Student: The target is a carrier domain-containing protein from Rhodospirillales.

Target sequence: MENKKSVIPALIEFFHEELGVESAALAVDRSLFKSGLLQSIDFIMTVAFLEEEFVVSIPSEMREADKMDTIAQIAELIGALKP

Starting antibody Fv: VH: QVQLQESGPGLVAPSQSLSITCTVSGFSLTSYNVNWVRQPPGKGLEWLGMILGDGSTYYNSALKSRLSISKDNSKSQVFLKMNSLHTDDTARYYCARDPNNILDYWGQGTTVTVSS VL: DIVLTQSPASLSASVGETVTITCRASGNIEDLLAWYQQKQGKSPQLLVYYASRLADGVPSRFSGSGSGTQYSLKINSLQPDDFGSYYCQHPGNPSTFGGGTKLEIK

Here is the predicted structure of the unmutated complex.
Amino acid sequence: MENKKSVIPALIEFFHEELGVESAALAVDRSLFKSGLLQSIDFIMTVAFLEEEFVVSIPSEMREADKMDTIAQIAELIGALKP
Amino acid sequence: QVQLQESGPGLVAPSQSLSITCTVSGFSLTSYNVNWVRQPPGKGLEWLGMILGDGSTYYNSALKSRLSISKDNSKSQVFLKMNSLHTDDTARYYCARDPNNILDYWGQGTTVTVSS
Amino acid sequence: DIVLTQSPASLSASVGETVTITCRASGNIEDLLAWYQQKQGKSPQLLVYYASRLADGVPSRFSGSGSGTQYSLKINSLQPDDFGSYYCQHPGNPSTFGGGTKLEIK
Repeated sequence: MENKKSVIPALIEFFHEELGVESAALAVDRSLFKSGLLQSIDFIMTVAFLEEEFVVSIPSEMREADKMDTIAQIAELIGALKP
Repeated sequence: QVQLQESGPGLVAPSQSLSITCTVSGFSLTSYNVNWVRQPPGKGLEWLGMILGDGSTYYNSALKSRLSISKDNSKSQVFLKMNSLHTDDTARYYCARDPNNILDYWGQGTTVTVSS
Repeated sequence: DIVLTQSPASLSASVGETVTITCRASGNIEDLLAWYQQKQGKSPQLLVYYASRLADGVPSRFSGSGSGTQYSLKINSLQPDDFGSYYCQHPGNPSTFGGGTKLEIK
């Protein structure tokens, strides 16, 4: 059975519930890491969450803030990796 | 009870500026984003821009040079300003609440007519 | 920028029929798509968000589906109150609306 979870709602929930980010701060094109809204430890936790939740392996060259700095960028990456 | 209410000038001359106020109640402007959307008569919806809880703004790229969105959190008011009006700016203007990338409550809208 | 293309632009249907409206995105939007209903002379109202979740108070005869670049709104067993215009929306920057679909009584 294919993974039917939607990336953006799950990521918004993770940021809000696990990382304590206000929902209104989570506009899909807002800078997460370069802006300082989220820190380096949060990036590591986000990668771990994505790989576990969506059963994907994020290539090491894509594990950079400038490639994963917005919810929209992350969702595009994960959508390309899902089966 | 969540409410949004737009208030604008009604009739404005070309080349002038438009100012519309969105007054909200039942929620805090620091906890929710607000979007502006317009609808020309008989046509579809066009997104204009948004202001986030922290005051950051984003604009429709085609209109960005003429638009400004601001707010006063303590007065529960969001402001839309548009310069250099043209008759094509005639539309009904809406503000809408945005908790997390959806527009869950809309105002009733205010009609602005740009005419000599 | 993402462009949303709705089809059809208009359709006529009878009470009791089932209709489907489509929204195609110019790029993968990962289910970040909402549907709004606008009755004549009224403000838009949220029907569906995140492609398939019903907003509070929306009857279950409305359903959203799709993934990637192709999305649909289905209205089962049309009621008189369902006639009006429907818009899809992607809230990216810039946020964008589809061109709309006008649903008229046959």

The structures and binding effects here are all computed predictions, with no experimental measurements behind them.

Numbering each chain sequentially, with H: for heavy and L: for light, what does L:E30I do in the first trial?

Tutor: Predicted affinity decreases sharply. In CDR-L1, L:E30 rests against target A75 and forms a salt bridge with K82. Isoleucine can neither pair with a charge nor accept side-chain hydrogen bonds, which may be why no reliable binding pose emerges. The starting design remains the reference.

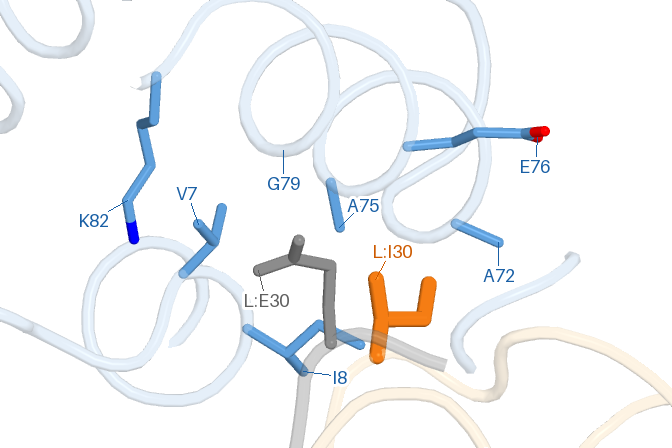
L:E30I near target A75 and K82, with the old side chain gray, the new one orange and target residues blue. Here and below, any dashes link polar atoms that lie close in one sampled model; the text follows the consensus of the predictions, so the two can differ.

Student: What about H:D54W in CDR-H2?

Tutor: The modelled interaction gets much weaker. H:D54 forms a salt bridge with target R30, and the tryptophan variant has no convincing placement. Losing the charge and adding a bulky ring could both contribute.

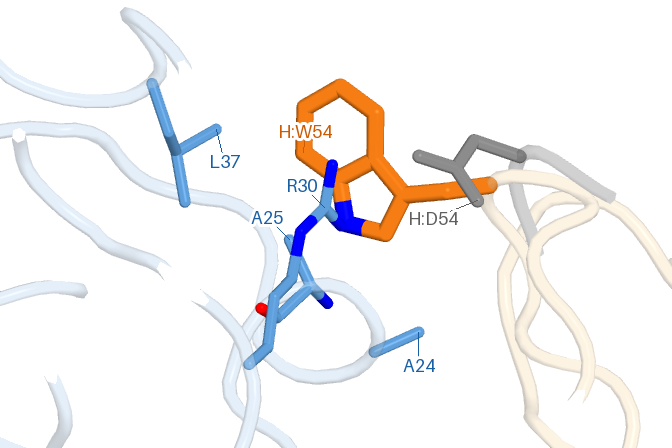
H:D54W laid onto the reference pose, near target R30 and L37.

Student: And L:L32W in CDR-L1?

Tutor: The predicted effect is strongly negative. L:L32 makes hydrophobic contact with target I8 and V28. Tryptophan is hydrophobic too, but plausibly too large for this space, and the complex becomes uncertain.

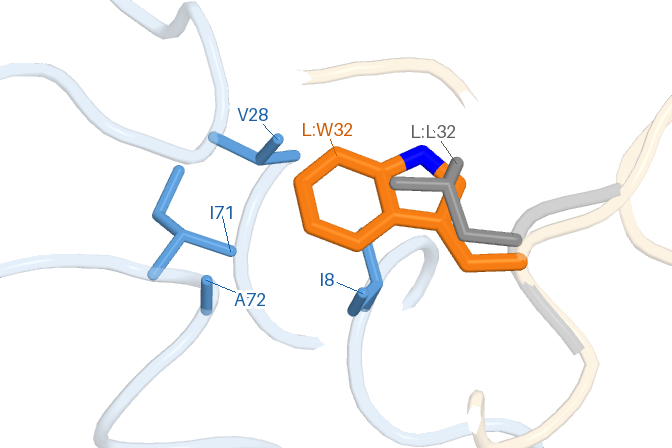
L:L32W superimposed on the reference pose, beside target I8 and V28.

Student: How does H:L52I fare?

Tutor: It brings a large decrease in predicted affinity. H:L52, in CDR-H2, lies against target A27. Isoleucine is the same size but branches nearer the backbone, so shape may matter, though without a dependable pose the contacts cannot explain so large a loss.

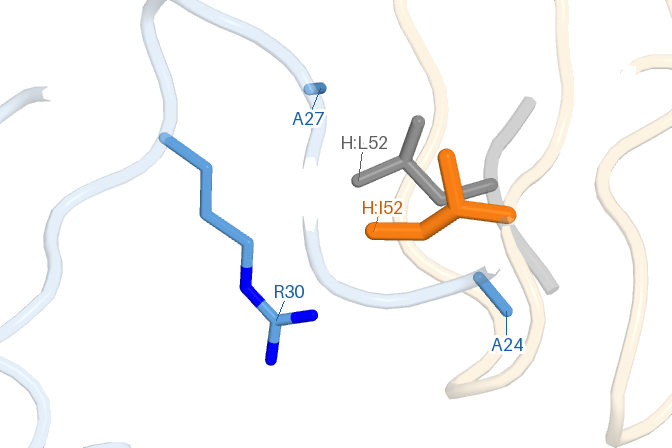
H:L52I with target A24, A27 and R30.

Student: What happens with H:D54E?

Tutor: The modelled interaction becomes far weaker, and the binding arrangement is unresolved. Glutamate keeps the charge that pairs with target R30 but reaches farther. Together with the tryptophan result, this suggests that aspartate's short length matters here.

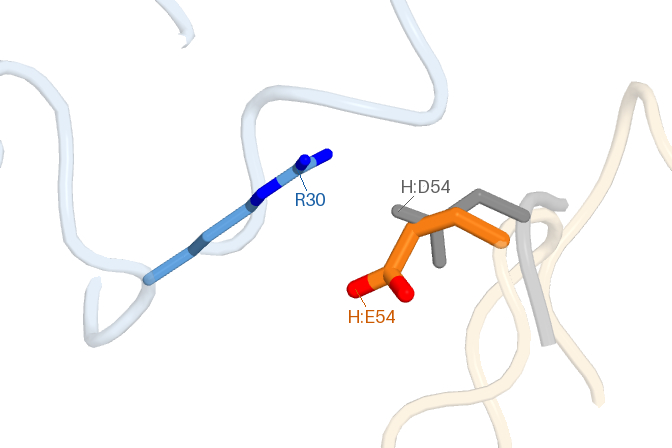
H:D54E beside target R30.

Student: What comes of combining H:Y58W and L:N93H?

Tutor: Predicted affinity decreases. H:Y58 in CDR-H2 only grazes target R30, while L:N93 in CDR-L3 lies against D29 and hydrogen bonds to it through its own backbone. Both replacements are larger and might crowd this target loop, but the pose is uncertain and neither can be singled out.

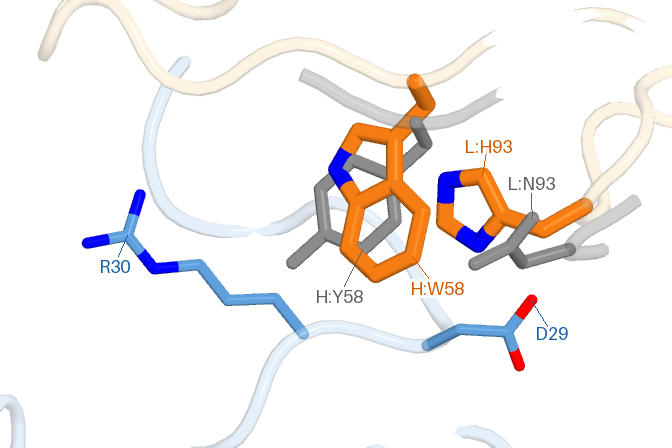
L:N93H and H:Y58W around target D29 and R30.

Student: And L:G92L in CDR-L3?

Tutor: The predicted effect is negative, so the reference is still the starting design. L:G92 just brushes target V28 and D29, and leucine yields no trustworthy pose. There may be little room for a side chain, or the loop may need glycine's flexibility.

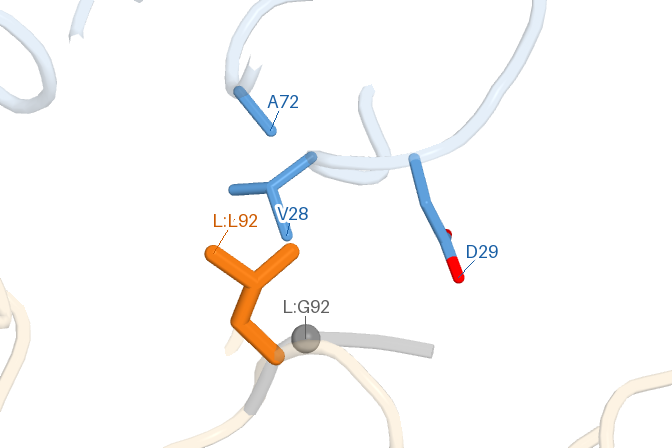
L:G92L near target V28, D29 and A72.

Student: How about H:N101V together with L:E30D?

Tutor: The modelled interaction gets stronger, and both substitutions enter the reference. In CDR-H3, H:N101 hydrogen bonds to the backbone of target L26 and V28, whereas valine makes hydrophobic contact with I12. L:D30 gives up target A75 and K82, instead nestling against S6, V7 and I8 and hydrogen bonding to the backbone of the latter two. A short carboxylate suits such a helix start, where backbone NH groups are exposed.

Nearby, H:N33 moves its hydrogen bond from the backbone of target A24 to that of L26, H:M50 meets A27, and H:G53 gains a backbone-to-backbone bond with A24. L:L32 loses contact with target V28. Since the substitutions arrive together, neither earns the credit alone.

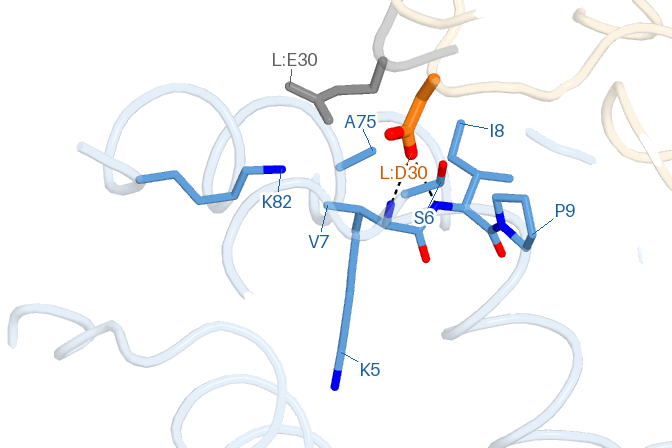
L:E30D with target S6, V7, I8, A75 and K82.

Student: On that reference, what does L:D31L do?

Tutor: Predicted affinity decreases steeply. L:D31, in CDR-L1, touches target S6 and hydrogen bonds to it. Leucine's side chain cannot make that bond, a likely reason the variant has no well-defined pose.

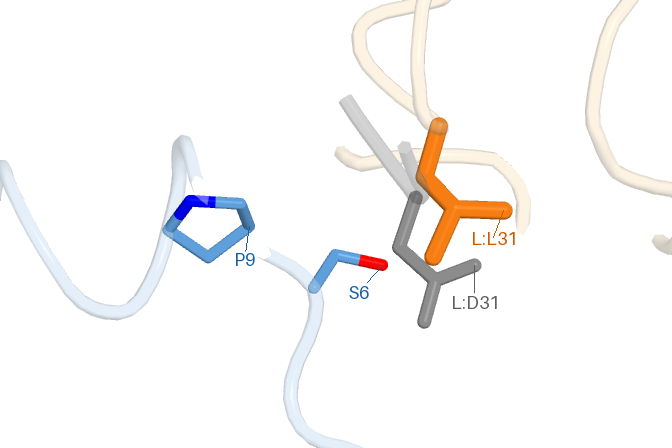
L:D31L beside target S6 and P9.

Student: What about L:G92V?

Tutor: Its predicted effect is strongly negative. The glycine now makes only glancing contact with target V28, and the valine variant cannot be placed reliably. As with leucine, added bulk or lost flexibility may be responsible.

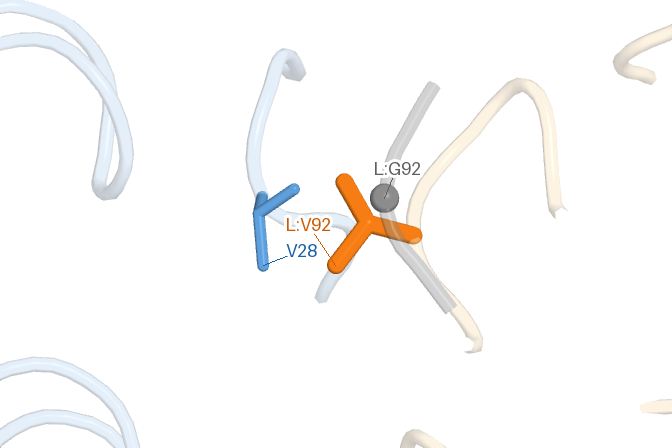
L:G92V next to target V28.

Student: And H:S31G paired with L:L32W?

Tutor: The modelled interaction gets much weaker, leaving the pose in doubt. H:S31 in CDR-H1 shares a backbone-to-backbone hydrogen bond with target A24, which glycine could in principle keep, and L:L32 contacts I8. The tryptophan is unfavorable alone on the earlier reference, so it is a suspect, while the glycine's effect is unknown.

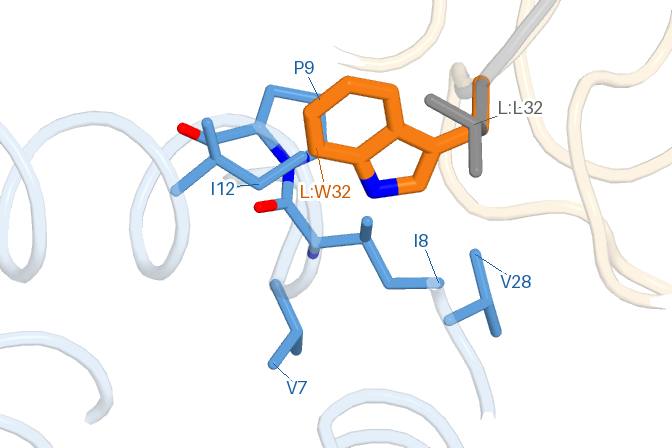
L:L32W laid onto the reference pose, near target I8, I12 and V28.

Student: What does H:Y58F with L:D30E give?

Tutor: A large decrease in predicted affinity, with no clear pose. H:Y58 now rests on target R30, and phenylalanine removes its hydroxyl. Restoring the longer glutamate may spoil the fit of L:D30 against the backbone of target V7 and I8, but this trial cannot separate the two effects.

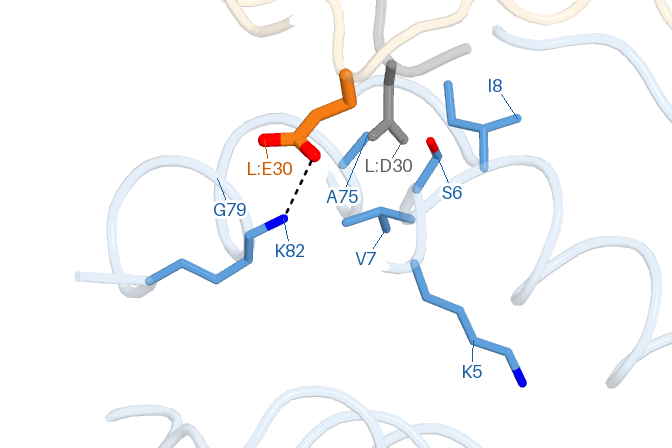
L:D30E with target S6, V7, I8 and K82.

Student: How do H:N33F and L:G92P fare together?

Tutor: The predicted effect is strongly negative, and the arrangement of the complex is unclear. H:N33 in CDR-H1 sits against target A24 and hydrogen bonds to the backbone of L26, a bond the phenyl ring cannot make. Proline restricts the loop at L:G92, next to target V28. Either could be responsible.

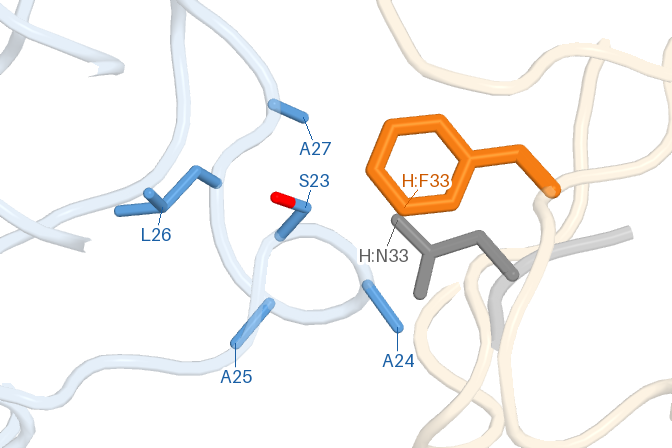
H:N33F beside target S23, A24 and L26.

Student: What about H:N100L in CDR-H3?

Tutor: Predicted affinity increases greatly, and this becomes the reference. H:N100 touches target I12 and hydrogen bonds to S23. Leucine gives up that bond but fits against I12, H16 and S23, while the backbone of H:S31 gains a hydrogen bond to S23. Covering this partly hydrophobic helical surface seems worth more than the asparagine's polar contact.

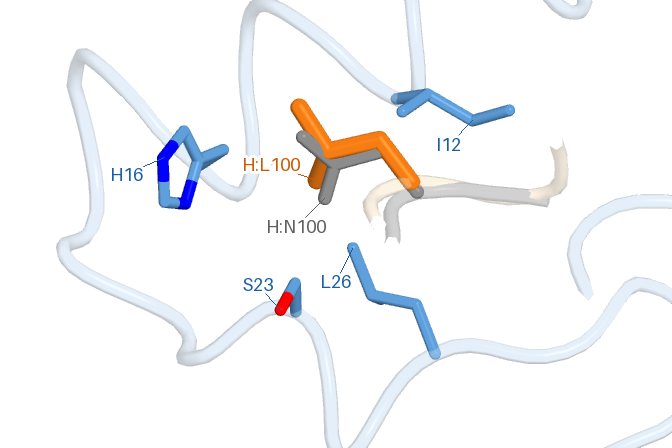
H:N100L among target I12, H16, S23 and L26.

Student: And H:S56I in CDR-H2?

Tutor: The modelled interaction gets stronger, so the substitution is kept. H:S56 has no lasting contact with the target, whereas isoleucine reaches R30. Arginine has a hydrocarbon stem below its charged tip, and isoleucine can plausibly lean on it while H:D54 keeps the salt bridge.

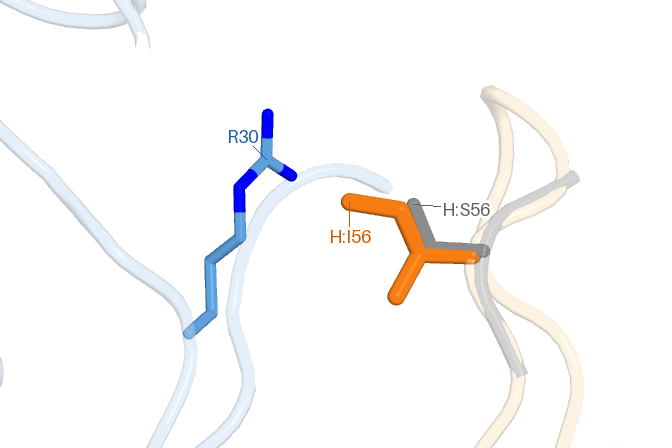
H:S56I next to target R30.

Student: Which design is best overall?

Tutor: The one carrying H:S56I, H:N100L, H:N101V and L:E30D. Its predicted affinity is far above that of the starting design, and its interface is modelled with confidence.

Final sequence: VH: QVQLQESGPGLVAPSQSLSITCTVSGFSLTSYNVNWVRQPPGKGLEWLGMILGDGITYYNSALKSRLSISKDNSKSQVFLKMNSLHTDDTARYYCARDPLVILDYWGQGTTVTVSS VL: DIVLTQSPASLSASVGETVTITCRASGNIDDLLAWYQQKQGKSPQLLVYYASRLADGVPSRFSGSGSGTQYSLKINSLQPDDFGSYYCQHPGNPSTFGGGTKLEIK

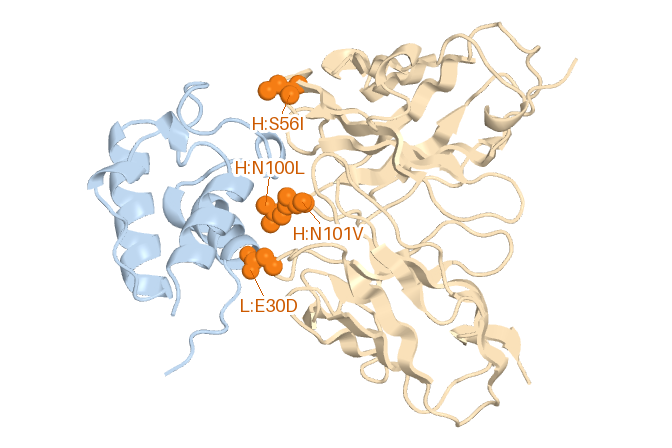
The whole final complex, with the target pale blue, the binder pale orange and side chains that differ from the start as orange spheres.

Student: So what does this target want from a binder?

Tutor: The predictions favor modestly sized hydrophobic side chains framed by short polar ones. H:L100 and H:V101 cover target I12, with the leucine extending to H16 and S23. L:L32 meets target I8, and L:Y50 lies over P9 and I12.

At the start of that helix, the favored design places L:D30 against the backbone of target V7 and I8, and L:D31 against S6. Target R30 takes a short acid at H:D54 and a hydrophobic neighbor at H:I56, while A27 takes H:L52. H:S31, H:N33, H:G53 and L:N93 hydrogen bond along target S23 to D29, and L:R53 pairs with E13, though none of these four hydrogen-bonding residues or that arginine is tested alone.

The predictions argue against hydrophobic replacements for the acids at L:30, L:31 and H:54, a longer acid at H:54, tryptophan at L:32 and isoleucine at H:52. They favor keeping glycine at L:92. Added hydrophobic contact looks most useful beside target I12 and H16 and along R30.